The surface covered by this antibody Fv, on a NIPSNAP family protein from Oscillospiraceae, comprised β-strands, a neighbouring helical face and a short loop. Aromatic and aliphatic side chains lay there among charged ones. All structures and changes in binding described here were computed, and none was measured in the laboratory.

The target sequence was: MYELRIYHINPGKLDLVVQRFEQHTFHIFERLGIQVVDFWVDCSGDDTLYYIVKWADKAEMDEKWGLFVDDAEWKAAYADSEKDGETVHTIENHLMERLAGAPQNWA

The starting heavy and light chains were: VH: EVQLVQSGRGLVRPGGSLRLSCAASGFTFSNFYMSWVRQGPGMGLEWVSTINPNGGSTYYVDSVKGRFTISRDNSKDTLFLHMTSLRAEDTAVYYCAKAIQHEPYVFYLDSWGQGTLVTVSS VL: DIVMTQSPSTLSASVGDRVTITCRASQSIFPFLAWYQQKPGKAPKLLMYKASYLQTGVPSRFSGSGSGTEFTLTISSLQTDDFATYYCQKMVGTTLTFGPGTKVEIK

A model of the two together, with the target as the first chain:
């Protein structure tokens, strides 16, 4: 099971969100066992961050996101990133399955 | 701007079924979580259910699990709540609402429908 | 599950008064709290989110504070339009639990 996450970021805040991910979120995902496929930023200059997470099932997804937002390192990093105003405007996410018979094109 | 227009009132006997609808306009419906919240006569607000943008994930308050089903038709910008095995305590005004996800599983409800009165009585 | 409580359950006040409403969570919810206003026969209206962020179009006499388990909504100078019931809502988790409400009435 896969989850596409799209962060619509407030103008001028993309670097703050990317910095929070690079300095904290990537490590926190690893520590919590949250398996990310990869991360992307929008090519057109829109302040948008994309990433895909691989989940065993909905129960793992619900549990791990709960642990993530309650994580002390994340909370401190989140509060710091928001000290000069709101960073993320909204998030959309879509649950997805791989097409039956699709070849695996990533490592 | 953002509008959520709900179906009219329903009167149902205990054990009956009812389907509520909520028609959305003024925003890209398929990008947003949607929720149902209910309010019994003289009571406070009770969250009922939430559905993610593509319908792949649903959540329910314990008292309605197995009886209520939230669904959406993104081609018609419409949210639904299918209610079965209705009980007297399900009598309430049911609101649909547009949910904003700010962080993983962090939500608030920025726009609300006008409400649909559902009465479950003999 | 996280239990939300509010105090007082009912408050009598006059126009011009400073009004403070308290919401408590049984466990820490960080700053993830929203406030709603509801007038009789009407749908709730969002006032604030993430404890202290004011929703667009809400008058600046409304303010919010708190983190962890205790949160306050303050109306600096009560107006006639502010006589309503106020609900807090836990924003974090798969459930969107509401507090029981605080009714603000004309003294």
């Amino acid at each position: 099971m896969y989850e596409l996450r799209i962060y619509h970021i407030n103008p001028g805040k993309l670097d703050l969100v990317v910095q929070r991910f690079e300095q904290h979120t990537f490590h926190i995902f690893e520590r919590l066992g949250i398996q990310v496929v990869d991360f992307w930023v929008d090519c057109s200059g829109d302040d948008t961050l994309y990433y895909i997470v691989k989940w065993a099932d909905k129960a793992e997804m619900d549990e791990k996101w709960g642990l993530f937002v309650d994580d002390a390192e994340w909370k401190a990093a989140y509060a710091d990133s928001e000290k000069d105003g709101e960073t993320v405007h909204t998030i959309e996410n879509h649950l997805m399955e791989r097409l039956a018979g699709a070849p695996q094109n990533w490592a | 701007e953002v509008q959520l227009v709900q179906s009219g009132r329903g009167l149902v006997r205990p054990g009956g079924s009812l389907r509520l609808s909520c028609a959305a306009s003024g925003f890209t419906f398929s990008n947003f979580y949607m929720s149902w919240v209910r309010q019994g006569p003289g009571m406070g607000l009770e969250w009922v259910s939430t559905i993610n943008p593509n319908g792949g994930s649903t959540y329910y308050v314990d008292s309605v699990k197995g009886r209520f089903t939230i669904s959406r038709d993104n081609s018609k910008d419409t949210l639904f709540l299918h209610m079965t095995s209705l009980r007297a305590e399900d009598t309430a005004v049911y609101y649909c609402a547009k949910a904003i996800q700010h962080e993983p599983y962090v939500f608030y409800l920025d726009s609300w429908g006008q409400g649909t009165l559902v009465t479950v009585s003999s | 599950d996280i239990v939300m409580t509010q105090s007082p359950s009912t408050l009598s006040a006059s126009v011009g008064d400073r009004v403070t409403i308290t919401c408590r969570a049984s466990q820490s919810i960080f700053p993830f709290l929203a406030w709603y206003q509801q007038k009789p026969g009407k749908a709730p209206k969002l006032l604030m989110y993430k404890a202290s962020y004011l929703q667009t179009g809400v008058p600046s006499r409304f303010s919010g504070s708190g983190s962890g388990t205790e949160f306050t909504l303050t109306i600096s100078s009560l107006q006639t339009d502010d006589f309503a019931t106020y609900y807090c809502q836990k924003m974090v988790g798969t459930t969107l639990t509401f507090g029981p409400g605080t009714k603000v009435e004309i003294k």

Residues were numbered sequentially along each chain, and antibody residues are marked heavy or light. Each variant was compared with its parent, the best design up to that point.

Isoleucine in place of heavy Tyr33 and leucine in place of heavy Pro104, introduced together, seemed unfavorable to predicted binding. In CDR-H1, the tyrosine had packed against and hydrogen-bonded to target Asn93, whereas isoleucine found no steady partner. In CDR-H3, the proline had rested on target Arg5, Trp65, Phe68 and Val69, of which leucine kept only Trp65. Either mutation could have been responsible.

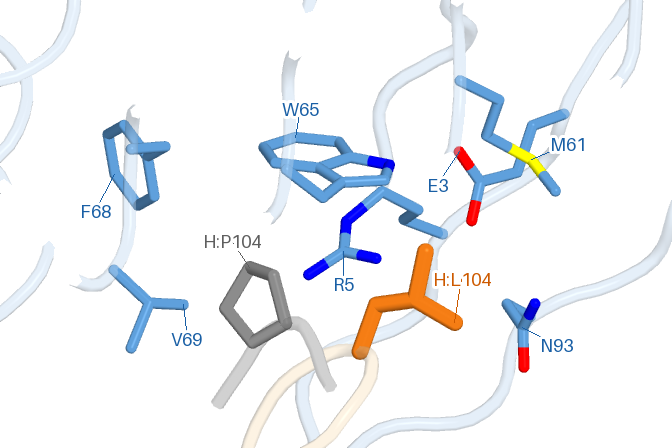
Leucine in place of heavy Pro104 near target Arg5, Trp65, Phe68 and Val69, with the old side chain gray, the new one orange and the target's residues blue. Throughout, dashed lines are the polar contacts of just the one model drawn; the text goes by what most predictions agree on, which may be fewer bonds.

For alanine in place of heavy Pro104 alone, the predicted verdict was favorable. Alanine also packed only on target Trp65, but nearby heavy Gln101 exchanged its hydrogen bond to target Asn93 for new ones to Thr90 and the backbone of Ile91. Replacing the rigid proline ring with a small side chain may have let the loop settle against the target strand. This variant became the parent.

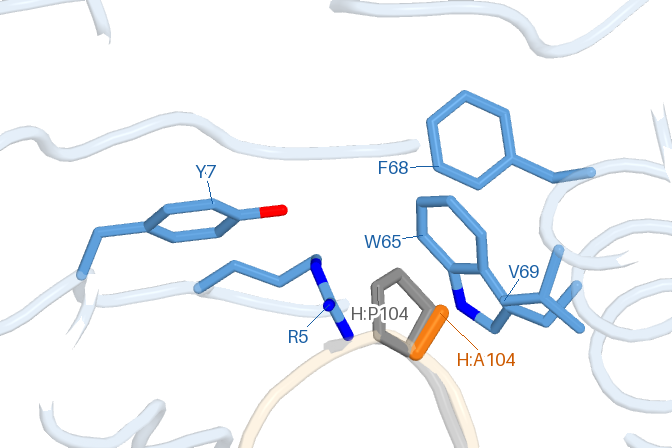
Alanine in place of heavy Pro104, with target Arg5, Trp65, Phe68 and Val69.

Methionine in place of heavy Glu103 tended to worsen modelled binding. Like the CDR-H3 glutamate, it packed on target Trp74 and Tyr78, and it also reached Val88, but it could not form the salt bridge with target Arg20. The added nonpolar contact apparently did not repay the loss of that charge pair.

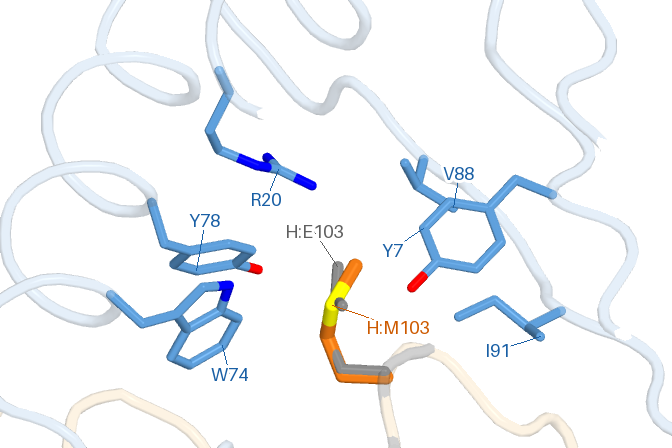
Methionine in place of heavy Glu103, with target Arg20, Trp74, Tyr78 and Val88.

Lysine in place of heavy Ala104 seemed to diminish predicted affinity greatly. The longer chain kept the contact with target Trp65, added Met61 and formed a salt bridge with Glu3, but brought its positive charge close to target Arg5. Heavy Gln101 also lost its recently acquired hydrogen bonds. Repulsion and bulk probably outweighed the new ion pair.

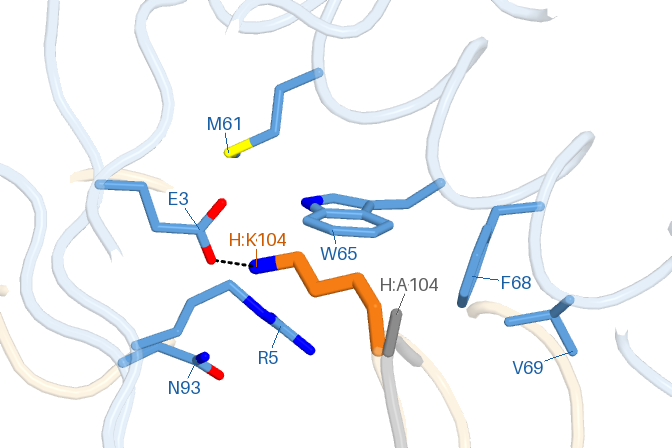
Lysine in place of heavy Ala104, with target Glu3, Arg5, Met61 and Trp65.

With threonine in place of heavy Asn31, predicted binding improved. Both residues packed on target Glu92, so the visible gains lay elsewhere: heavy Phe32 met target Thr90, and heavy Asn52 hydrogen-bonded to the side chain and backbone of target Asn93. The β-branched threonine may have adjusted how CDR-H1 and CDR-H2 lay along the strand. It was carried forward with heavy Ala104.

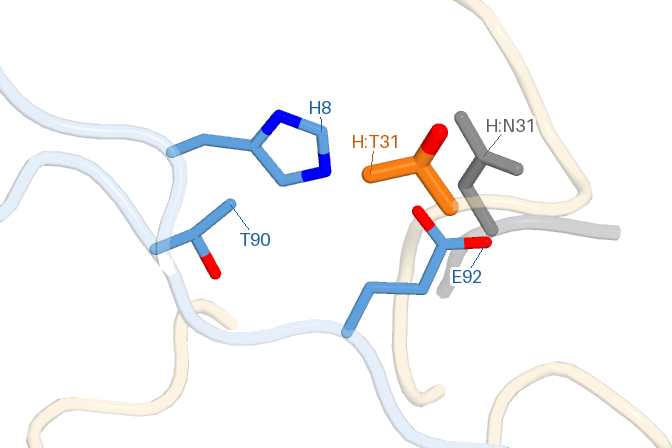
Threonine in place of heavy Asn31, with target His8, Thr90 and Glu92.

Serine in place of heavy Tyr105, when introduced into this parent, appeared unfavorable to computed binding. The CDR-H3 tyrosine had hydrogen-bonded to target Asp62 and packed on both Asp62 and Trp65, while serine only grazed Trp65 and Val69. Although it retained a hydroxyl, serine was presumably too short to reach the carboxylate or cover the indole.

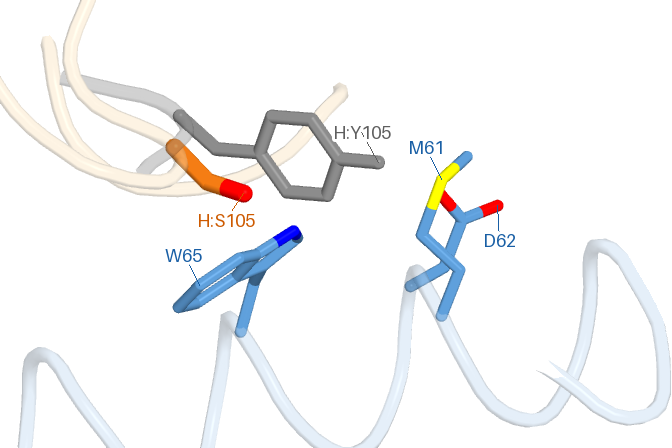
Serine in place of heavy Tyr105, with target Met61, Asp62 and Trp65.

The predicted verdict on tyrosine in place of heavy His102 was neutral. The histidine, in CDR-H3, had packed on target Glu86 and hydrogen-bonded to it and to the backbone of Val88. Tyrosine instead packed on target Tyr78, Glu82 and Val88 and hydrogen-bonded to Glu82. One set of polar ring contacts seemed to substitute for another, and the parent was retained.

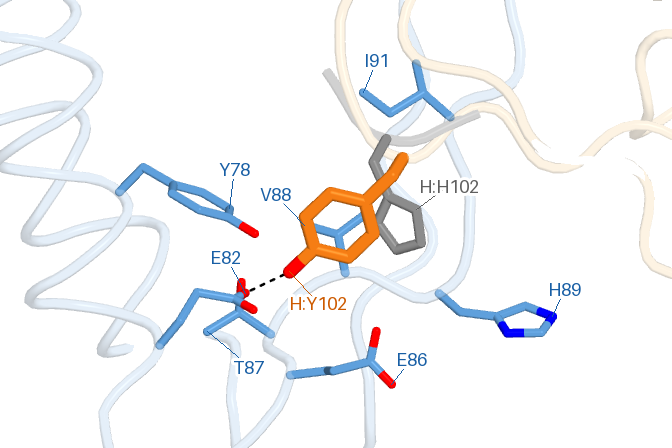
Tyrosine in place of heavy His102, with target Tyr78, Glu82, Glu86 and Val88.

Aspartate in place of heavy Asn54 tended to weaken binding in the prediction. The CDR-H2 asparagine had packed on target His94 and hydrogen-bonded to the backbone of Leu95, but the aspartate made only glancing contact with Leu95. Heavy Asn52 also lost its bonds to target Asn93. In this setting, exchanging an amide for a carboxylate appeared to loosen the loop from the strand.

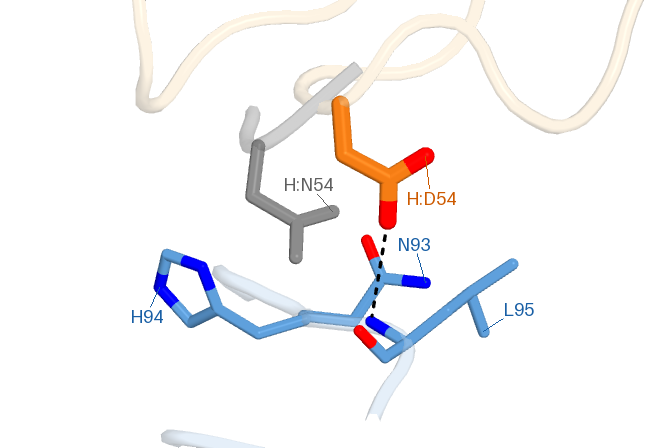
Aspartate in place of heavy Asn54, with target Asn93, His94 and Leu95.

Threonine in place of heavy Ser57 seemed to reduce modelled affinity sharply. Serine had packed on target Lys58, whereas threonine lay against Leu95. Heavy Phe32 and Pro53 lost their contacts with target Thr90 and Glu92, respectively. The extra methyl group may have crowded CDR-H2, although the contacts did not fully explain so large an effect.

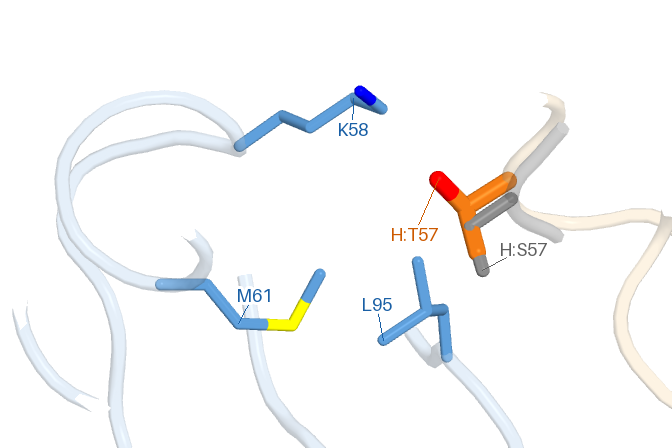
Threonine in place of heavy Ser57, with target Lys58, Met61 and Leu95.

With methionine in place of light Lys50, predicted binding deteriorated severely. This CDR-L2 lysine had formed salt bridges with target Glu82 and Glu86 and a hydrogen bond with Tyr78. Methionine, similar in length but uncharged, merely packed on Tyr78. The acidic patch thus lost its countercharge, the likeliest reason for the decline.

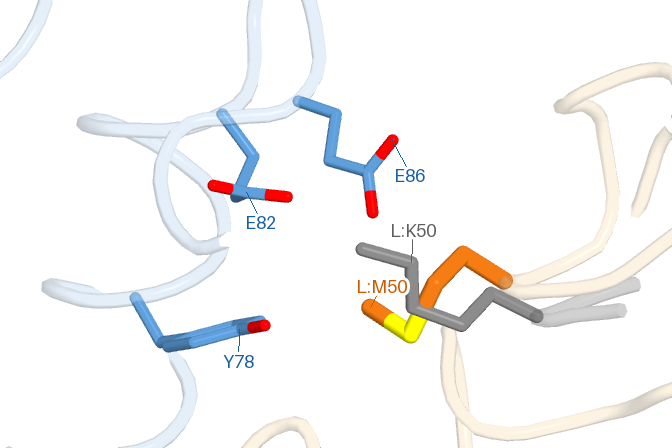
Methionine in place of light Lys50, with target Tyr78, Glu82 and Glu86.

Aspartate in place of heavy Asn54, combined with asparagine in place of heavy Gln101, seemed inconsequential for predicted binding. This time the aspartate preserved the contacts with target His94 and Leu95, suggesting that its earlier cost depended on context. Heavy Asn101 lost the glutamine's packing on target Ile91 and its side-chain bond to that residue's backbone, yet kept the main-chain bonds to Thr90 and Ile91. Neither mutation was carried forward.

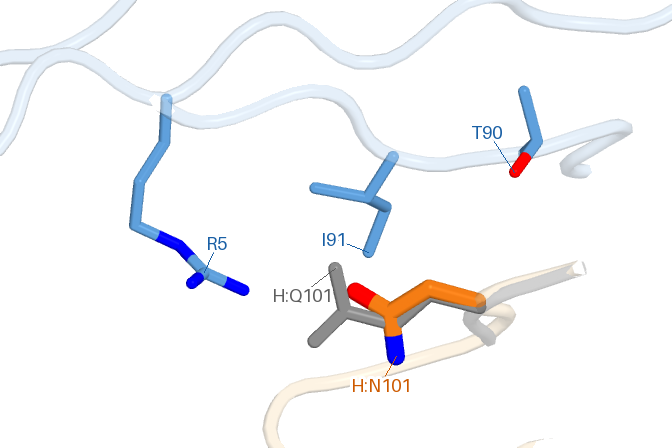
Asparagine in place of heavy Gln101, with target Arg5, Thr90 and Ile91.

For leucine in place of heavy Ala104 together with glycine in place of light Tyr53, the predicted verdict was strongly unfavorable. The alanine had packed on target Trp65, and the CDR-L2 tyrosine had hydrogen-bonded to target Glu82 and packed on Glu86. The variant could not be placed on the target with confidence, so its contacts were uncertain. Crowding by leucine and loss of the tyrosine ring were both plausible causes.

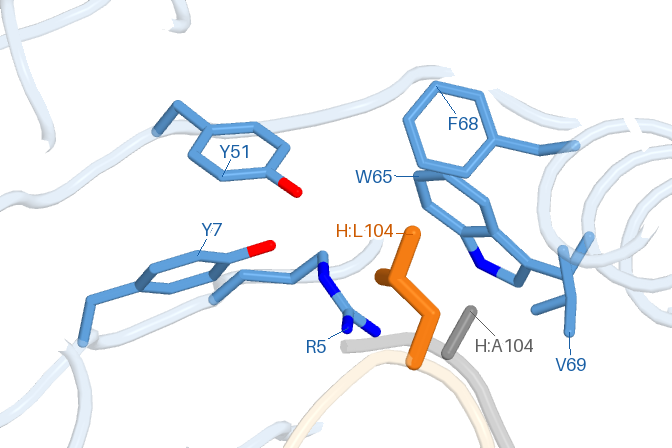
Leucine in place of heavy Ala104, with target Arg5, Trp65, Phe68 and Val69.

Asparagine in place of heavy Val106 tended to worsen computed binding greatly. Both side chains merely brushed target Val69, so direct contact did not explain the result. Farther away, heavy Phe32 lost target Thr90 and heavy Asn52 lost Asn93. The nonpolar valine may have supported the shape of CDR-H3 in a way that a polar amide could not.

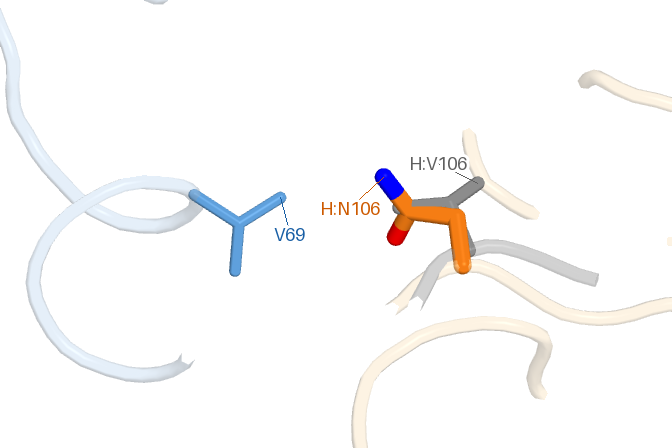
Asparagine in place of heavy Val106, with target Val69.

Methionine in place of heavy Gln101, together with glutamine in place of heavy Tyr105, seemed to enhance predicted affinity. Methionine gave up the side-chain hydrogen bond to the backbone of target Ile91, but kept the packing on Ile91 and the main-chain bonds to Thr90 and Ile91. Glutamine, unlike the earlier serine, still hydrogen-bonded to target Asp62 and packed on Trp65. Heavy Thr31 and Ile100 gained contacts with target His8 and His89, respectively. Neither mutation could be credited alone, and both entered the parent.

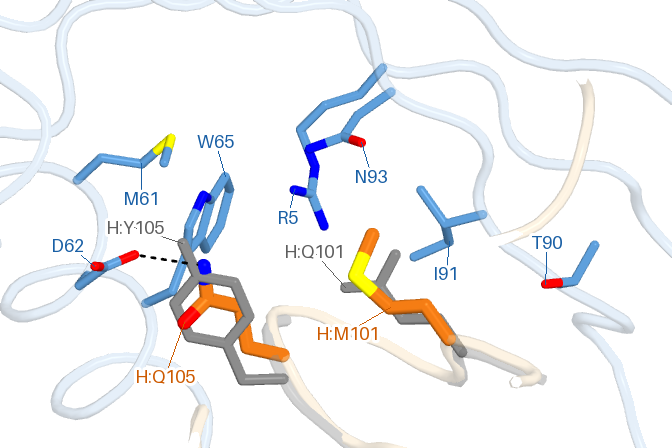
Methionine in place of heavy Gln101 and glutamine in place of heavy Tyr105, with target Asp62, Trp65, Thr90 and Ile91.

With glycine in place of heavy Ser57, predicted binding held steady. Serine in this parent packed on target Lys58 and Leu95, which glycine scarcely reached. Set beside the threonine variant, this suggested that the position tolerated losing a side chain more readily than gaining a branch. Serine was retained.

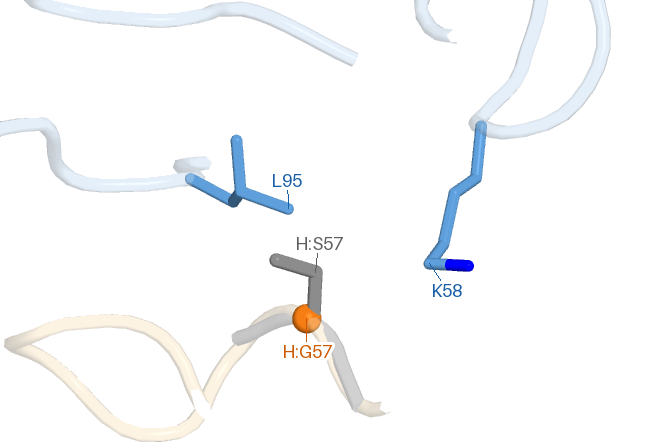
Glycine in place of heavy Ser57, with target Lys58 and Leu95.

Valine in place of heavy Tyr33 and phenylalanine in place of heavy Tyr59 together appeared to make little difference to modelled binding. Valine lost the tyrosine's contacts with target Asn93. Phenylalanine, in CDR-H2, still packed on target Lys58 and Asp62 but lacked the hydroxyl that had bonded to Asp62. Neither tyrosine's hydrogen bond seemed essential here, though new contacts, such as heavy Ala104 with target Val69, may have compensated. The parent was unchanged.

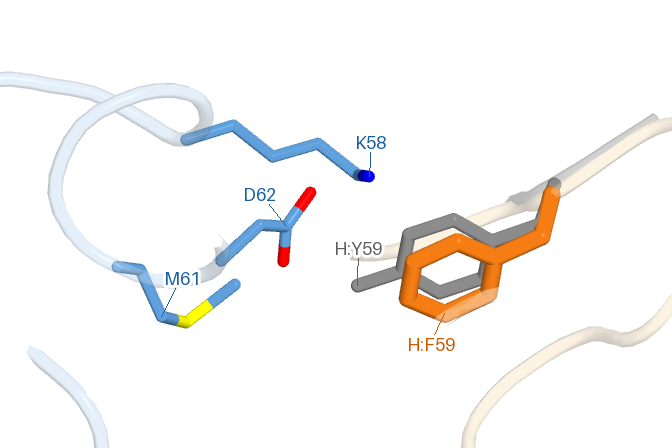
Phenylalanine in place of heavy Tyr59, with target Lys58, Met61 and Asp62.

The best design overall therefore carried heavy Thr31, Met101, Ala104 and Gln105, with the original light chain. It was predicted to bind far better than the starting antibody, and its interface was modelled with confidence.

Its sequences were: VH: EVQLVQSGRGLVRPGGSLRLSCAASGFTFSTFYMSWVRQGPGMGLEWVSTINPNGGSTYYVDSVKGRFTISRDNSKDTLFLHMTSLRAEDTAVYYCAKAIMHEAQVFYLDSWGQGTLVTVSS VL: DIVMTQSPSTLSASVGDRVTITCRASQSIFPFLAWYQQKPGKAPKLLMYKASYLQTGVPSRFSGSGSGTEFTLTISSLQTDDFATYYCQKMVGTTLTFGPGTKVEIK

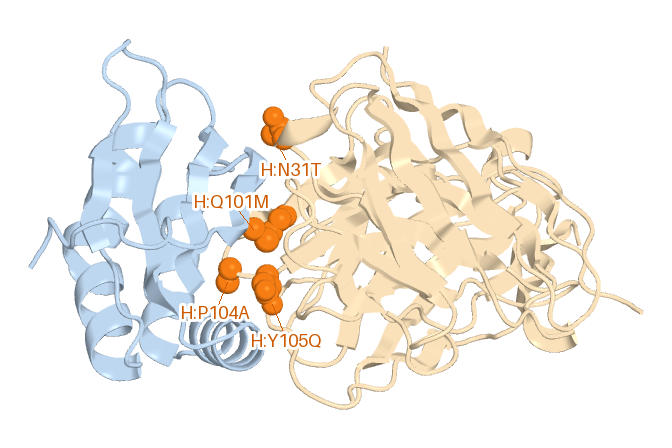
The whole final complex, with the target pale blue, the antibody pale orange and the side chains that differ from the start as orange spheres.

Taken together, the predictions favored a binder that lay closely along the target strand from His89 to Leu95 and matched the charges nearby. On the strand, they favored main-chain hydrogen bonds from heavy position 101, where methionine served well, along with threonine at heavy 31 and the amides of heavy Asn52 and Asn54. The preferred charges were an acid at heavy 103 for target Arg20 and a base at light 50 for target Glu82 and Glu86, with a polar ring at heavy 102 beside them. Around target Trp65, the preference was for alanine at heavy 104 and a side chain at heavy 105 long and polar enough to reach target Asp62.

The predictions disfavored replacing either charged residue with methionine, placing a long positive side chain near target Arg5, shortening heavy 105 to serine, adding a branch at heavy 57, or exchanging the valine at heavy 106 for a polar amide.